Shaping an Antibody Fv Against Arsenate Reductase

The starting design is an antibody Fv that sits against a mostly helical face of arsenate reductase from Rhodanobacteraceae. Every structure and outcome here is computed, with none measured in the laboratory.

Target: MAEAAVLYGLAGTDACRKACAWLDRFGHAYRFVDTQRERPAPEALKAWAQAAGGWDALADRSGRAWKGLLPQRRNPESDPEWTLLIREHPGVLRQPLAVLADGTLLLGFTGGQYEKRFGKGRATA

Starting design: VH: EVQLVQSGAEVKKPGDSLKISCKGSGYTFTSYLLGWVRQKPGKGLEWMGIINPGNGDTRYSPSSLGQVSISVDKSISTAYLQWSSLKASDTAMYYCAREGPFDSDYDDSDYKDYWGQGTLVTVSS VL: QSVLTQPPSVSAAPGQKVTISCSGSNSNIDLFGASWYQQLPETAPKLLIYESSKRASGIPDRFSGSKSGTSATLGITGLQTGDEADYYCGTLGDDPRTYVFGTGTKVTVL

H: and L: mark the binder's heavy and light chains, each numbered sequentially, and unprefixed residues belong to the target. From CDR-H3, H:Phe102 nestles among Trp22, Phe26, Gly111, Glu115 and Lys120, while H:Glu99 and H:Asp110 form salt bridges with Arg25. H:Leu33 rests on Phe26, and the light chain follows the helical stretch from Asp14 to Arg25. Each candidate modifies the baseline, the best design so far.

The first candidate carries H:Asp107Glu, at a CDR-H3 residue that packs against Phe109. Checked in silico, it looks like a downgrade. No reliable pose emerges. Since the charge is conserved, the extra methylene may be what fits poorly.

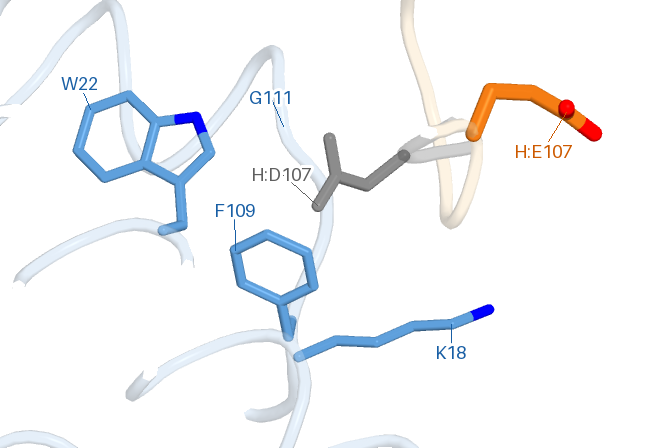
H:Asp107Glu beside Lys18, Trp22, Phe109 and Gly111, with the old side chain gray, the new one orange and target residues blue. Only one of the repeated predictions is pictured each time, with dashes for its possible hydrogen bonds; only those that persist from model to model count as bonds in the text.

H:Phe102His changes the ring lying between Trp22, Phe26 and their neighbors. It probably leaves the binder holding the target less tightly. The complex cannot be placed with confidence, which suggests that a smaller, more polar ring serves this aromatic hollow poorly.

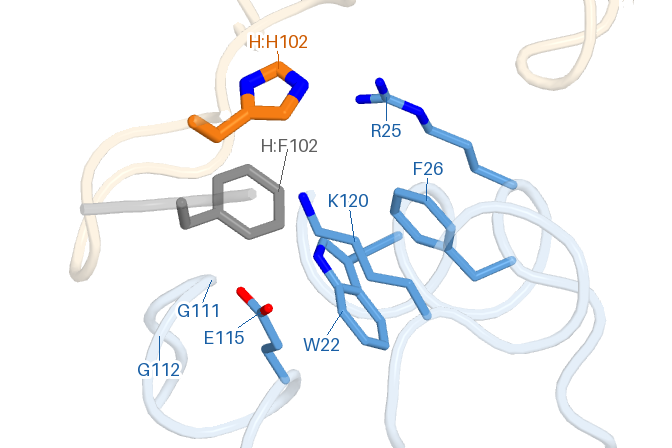
H:Phe102His among Trp22, Phe26, Gly111, Glu115 and Lys120.

H:Asp108Met replaces a CDR-H3 residue with no stable target contact. The binder bearing it is predicted to outperform the baseline by a wide margin. Methionine packs against Lys18, Ala21 and Trp22, likely covering nonpolar surface that aspartate could not use. Although the H:Asp110 salt bridge and the H:Leu92 packing with Arg25 are lost, this becomes the baseline.

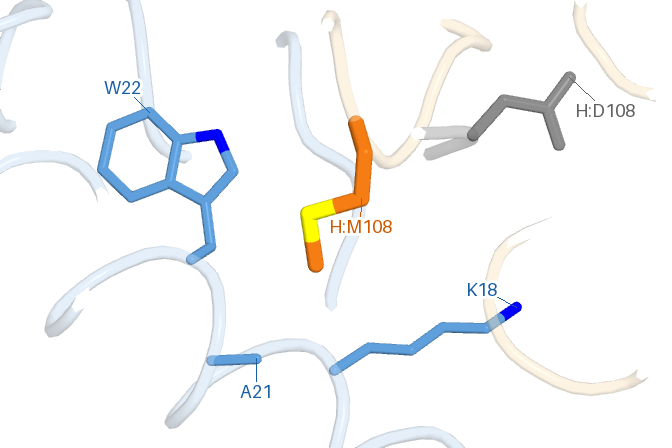
H:Asp108Met beside Lys18, Ala21 and Trp22.

Also in CDR-H3, H:Tyr106Lys alters a residue that only grazes Gly111. Grafting it onto the baseline greatly loosens the predicted grip. No dependable pose remains, and so faint an original contact explains little. Added positive charge may be unwelcome on a face rich in lysine and arginine.

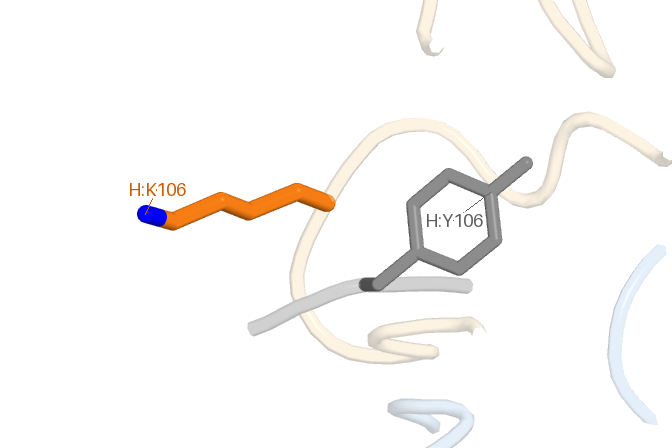
H:Tyr106Lys laid onto the earlier design's pose, with no target residue close enough to draw.

H:Ser31Asn changes a CDR-H1 residue that brushes Lys120 and Arg122. This binder is expected to bind about as avidly as the baseline. Asparagine makes no lasting contact, so the serine side chain probably contributes little. The baseline stands.

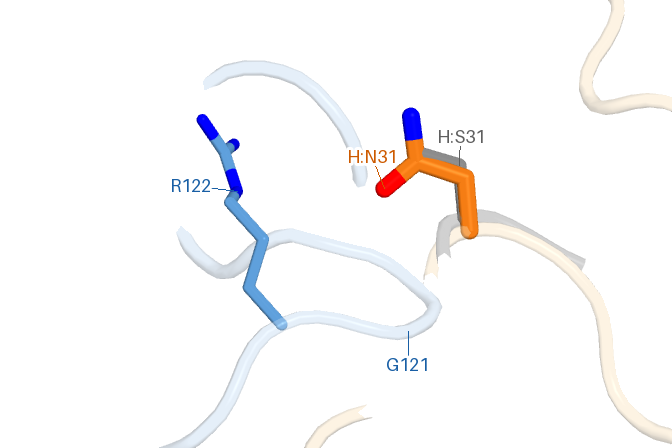
H:Ser31Asn near Gly121 and Arg122.

The next candidate combines H:Pro101Asp, H:Tyr106Ser and L:Arg97Lys. The proline and tyrosine skim Lys120 and Gly111 respectively, while the CDR-L3 arginine packs against Asp24 and Arg25. In silico, the set looks like an upgrade. H:Asp101 forms a salt bridge with Lys120, H:Ser106 makes a backbone-to-backbone hydrogen bond with Gly111, and L:Lys97 keeps the arginine's partners. L:Leu92 also returns to Arg25. The new polar bonds plausibly help, but no single substitution can take the credit. All three are carried forward.

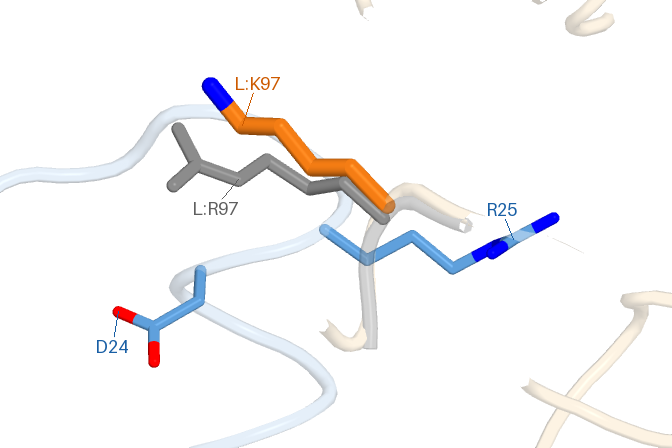
L:Arg97Lys beside Asp24 and Arg25.

H:Ser31Gln, H:Ser106Thr and L:Leu31Trp arrive together. H:Ser31 lightly touches Lys120, H:Ser106 holds its backbone bond to Gly111, and L:Leu31 in CDR-L1 lies against Asp14, Arg17 and Lys18. The combination probably leaves the binder attached far less tightly. It yields no trustworthy pose. Tryptophan could crowd the helix, or threonine's branch could disturb the loop, but these effects cannot be separated.

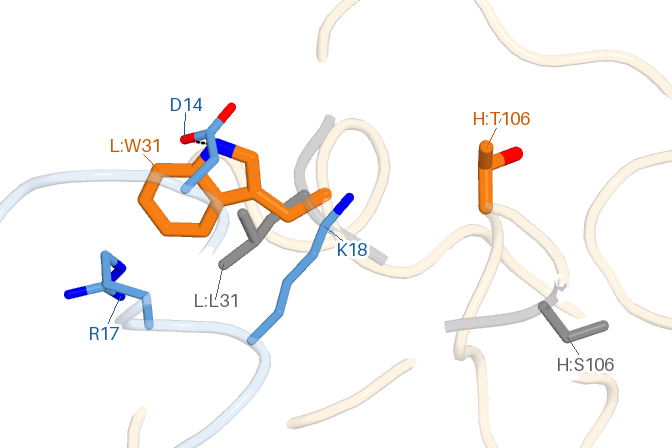
L:Leu31Trp and H:Ser106Thr, with Asp14, Arg17 and Lys18.

H:Ser109Gly removes a CDR-H3 side chain in slight contact with Phe26. The binder bearing it outperforms the baseline in the predictions. Glycine merely brushes Arg25, and packing is lost between L:Phe32 and Lys18 and between L:Leu92 and Arg25. However, H:Lys112 no longer sits close to the like-charged Arg25. A more flexible loop may relieve that repulsion, though the contacts give only a partial explanation. This is the new baseline.

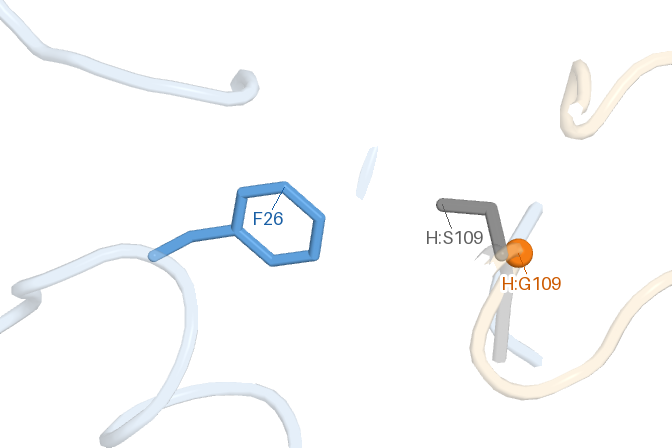
H:Ser109Gly near Phe26.

Another candidate joins H:Asn55Ala, H:Asp110Glu and L:Thr98Ser. The CDR-H2 asparagine skims Gly121 and Ala123, and the other two residues graze Arg25. Grafting these onto the baseline sharply weakens the modelled grip. H:Ala55 still brushes Gly121 and H:Glu110 still brushes Arg25, while L:Ser98 has no persistent contact. Such small shifts do not account for so large a loss.

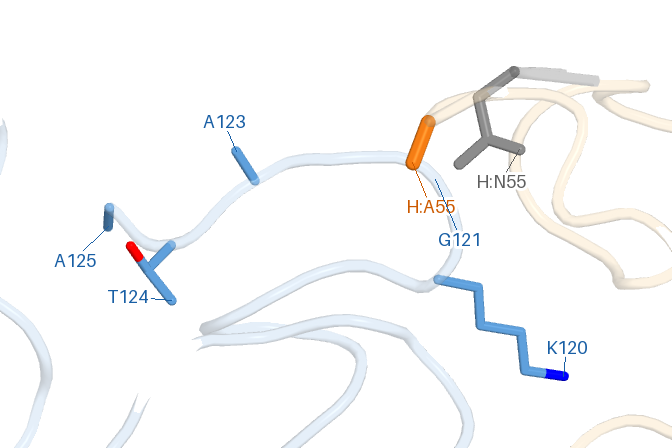
H:Asn55Ala near Lys120, Gly121, Ala123 and Thr124.

L:Lys97Glu reverses the charge of a residue packed against Arg25. The resulting binder is expected to bind much less avidly than the baseline. Glutamate makes only glancing contact with Asp24, Arg25 and Arg122, although L:Leu92 regains its packing on Arg25. Repulsion from Asp24 and the loss of lysine's long aliphatic stem probably outweigh any attraction to the arginines.

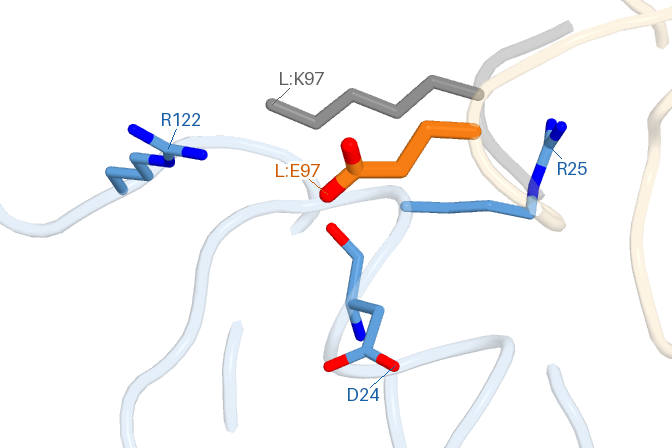
L:Lys97Glu near Asp24, Arg25 and Arg122.

H:Ser31Glu revisits the CDR-H1 serine, whose backbone now hydrogen-bonds to Lys120. Checked computationally, it looks like a wash. Glutamate keeps the bond, as is reasonable for an interaction that needs no particular side chain. Serine stays.

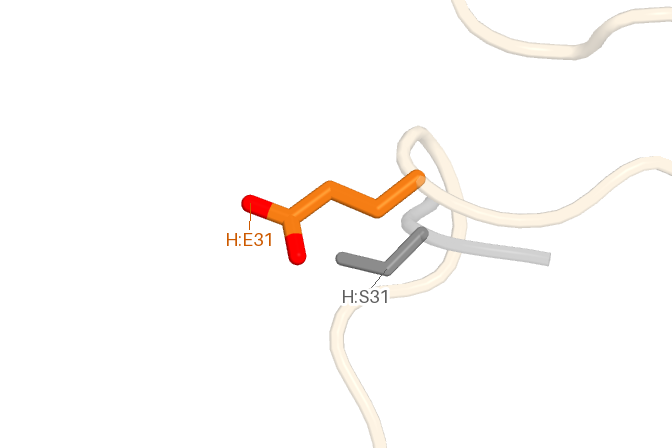
H:Ser31Glu, with no target residue close enough to draw.

H:Leu33Phe, H:Gly100Ser and L:Pro96Gly form the next candidate. The leucine rests on Phe26 and the glycine grazes Lys120, while the proline packs against Ala21 and hydrogen-bonds to Arg25 through its backbone. Together they probably leave the binder holding on much less tightly. No convincing pose is found. Extra bulk in the heavy chain or lost rigidity in CDR-L3 could each be responsible.

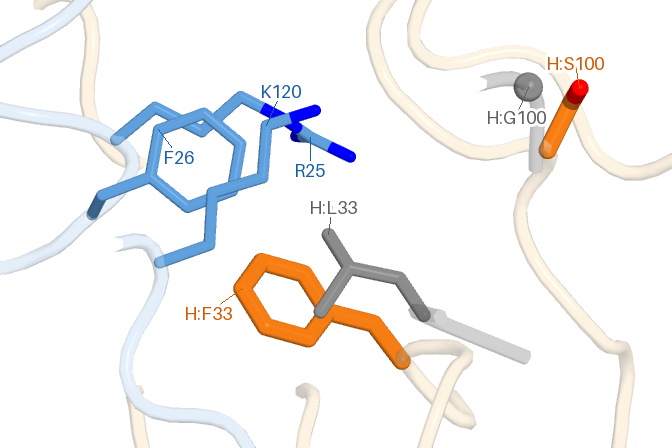
H:Leu33Phe and H:Gly100Ser, with Arg25, Phe26 and Lys120.

L:Lys97Arg restores the original residue where lysine packs against Arg25. The binder bearing it is predicted to perform much like the baseline. Arginine lies against both Asp24 and Arg25, so either long, positive side chain seems to suit the site. Lysine is retained.

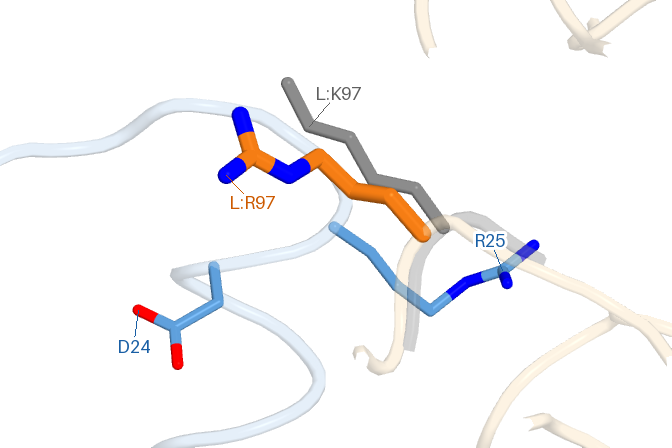
L:Lys97Arg beside Asp24 and Arg25.

H:Ile50Trp enlarges a CDR-H2 residue that lightly touches Arg25. Grafting it onto the baseline leaves the predicted grip essentially unchanged. Tryptophan also just grazes Arg25, apparently finding room but no useful packing, and it is not adopted.

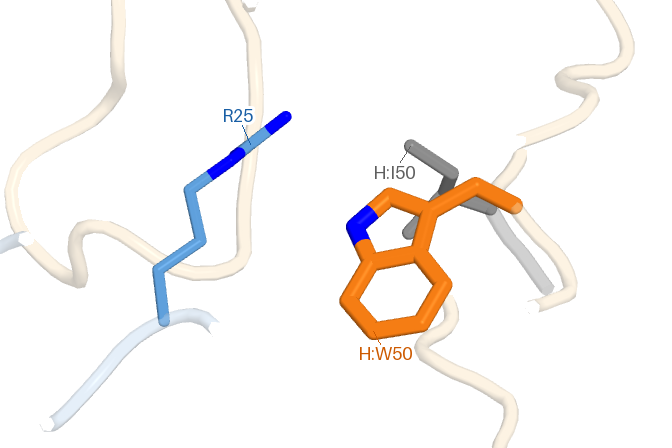
H:Ile50Trp near Arg25.

The best design overall carries H:Pro101Asp, H:Tyr106Ser, H:Asp108Met, H:Ser109Gly and L:Arg97Lys. It is predicted to bind far better than the starting design, with moderate confidence in its interface.

Final design: VH: EVQLVQSGAEVKKPGDSLKISCKGSGYTFTSYLLGWVRQKPGKGLEWMGIINPGNGDTRYSPSSLGQVSISVDKSISTAYLQWSSLKASDTAMYYCAREGDFDSDSDMGDYKDYWGQGTLVTVSS VL: QSVLTQPPSVSAAPGQKVTISCSGSNSNIDLFGASWYQQLPETAPKLLIYESSKRASGIPDRFSGSKSGTSATLGITGLQTGDEADYYCGTLGDDPKTYVFGTGTKVTVL

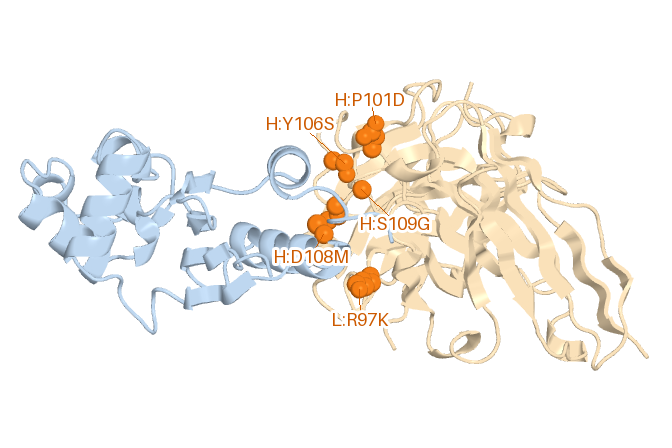
The final complex, with the target pale blue, the binder pale orange and the side chains that differ from the start as orange spheres.

The predictions favor a nonpolar core built around Trp22, Phe26 and Phe109. H:Phe102 supplies a hydrophobic ring, H:Leu33 covers Phe26, and H:Met108, the largest gain traceable to one substitution, ends up against Trp22 and Phe109. In the light chain, L:Leu31, L:Phe32 and L:Pro96 lie along the helix from Asp14 to Ala21.

Around this core, the models pair acids with the target's basic residues: H:Glu99 with Arg25, and the short H:Asp107 with Lys18. They also favor glycine at H:109 and lysine or arginine at L:97, near Asp24. H:Asp101 and H:Ser106 are supported only as part of a group, and their new bonds are not among the final design's main contacts. H:31 and H:50 tolerate the single substitutions tried without benefiting.

The predictions argue against histidine at H:102, lysine at H:106, and glutamate at H:107 or L:97. They also advise caution in changing several contact residues at once, particularly when that adds bulk where leucine already fits.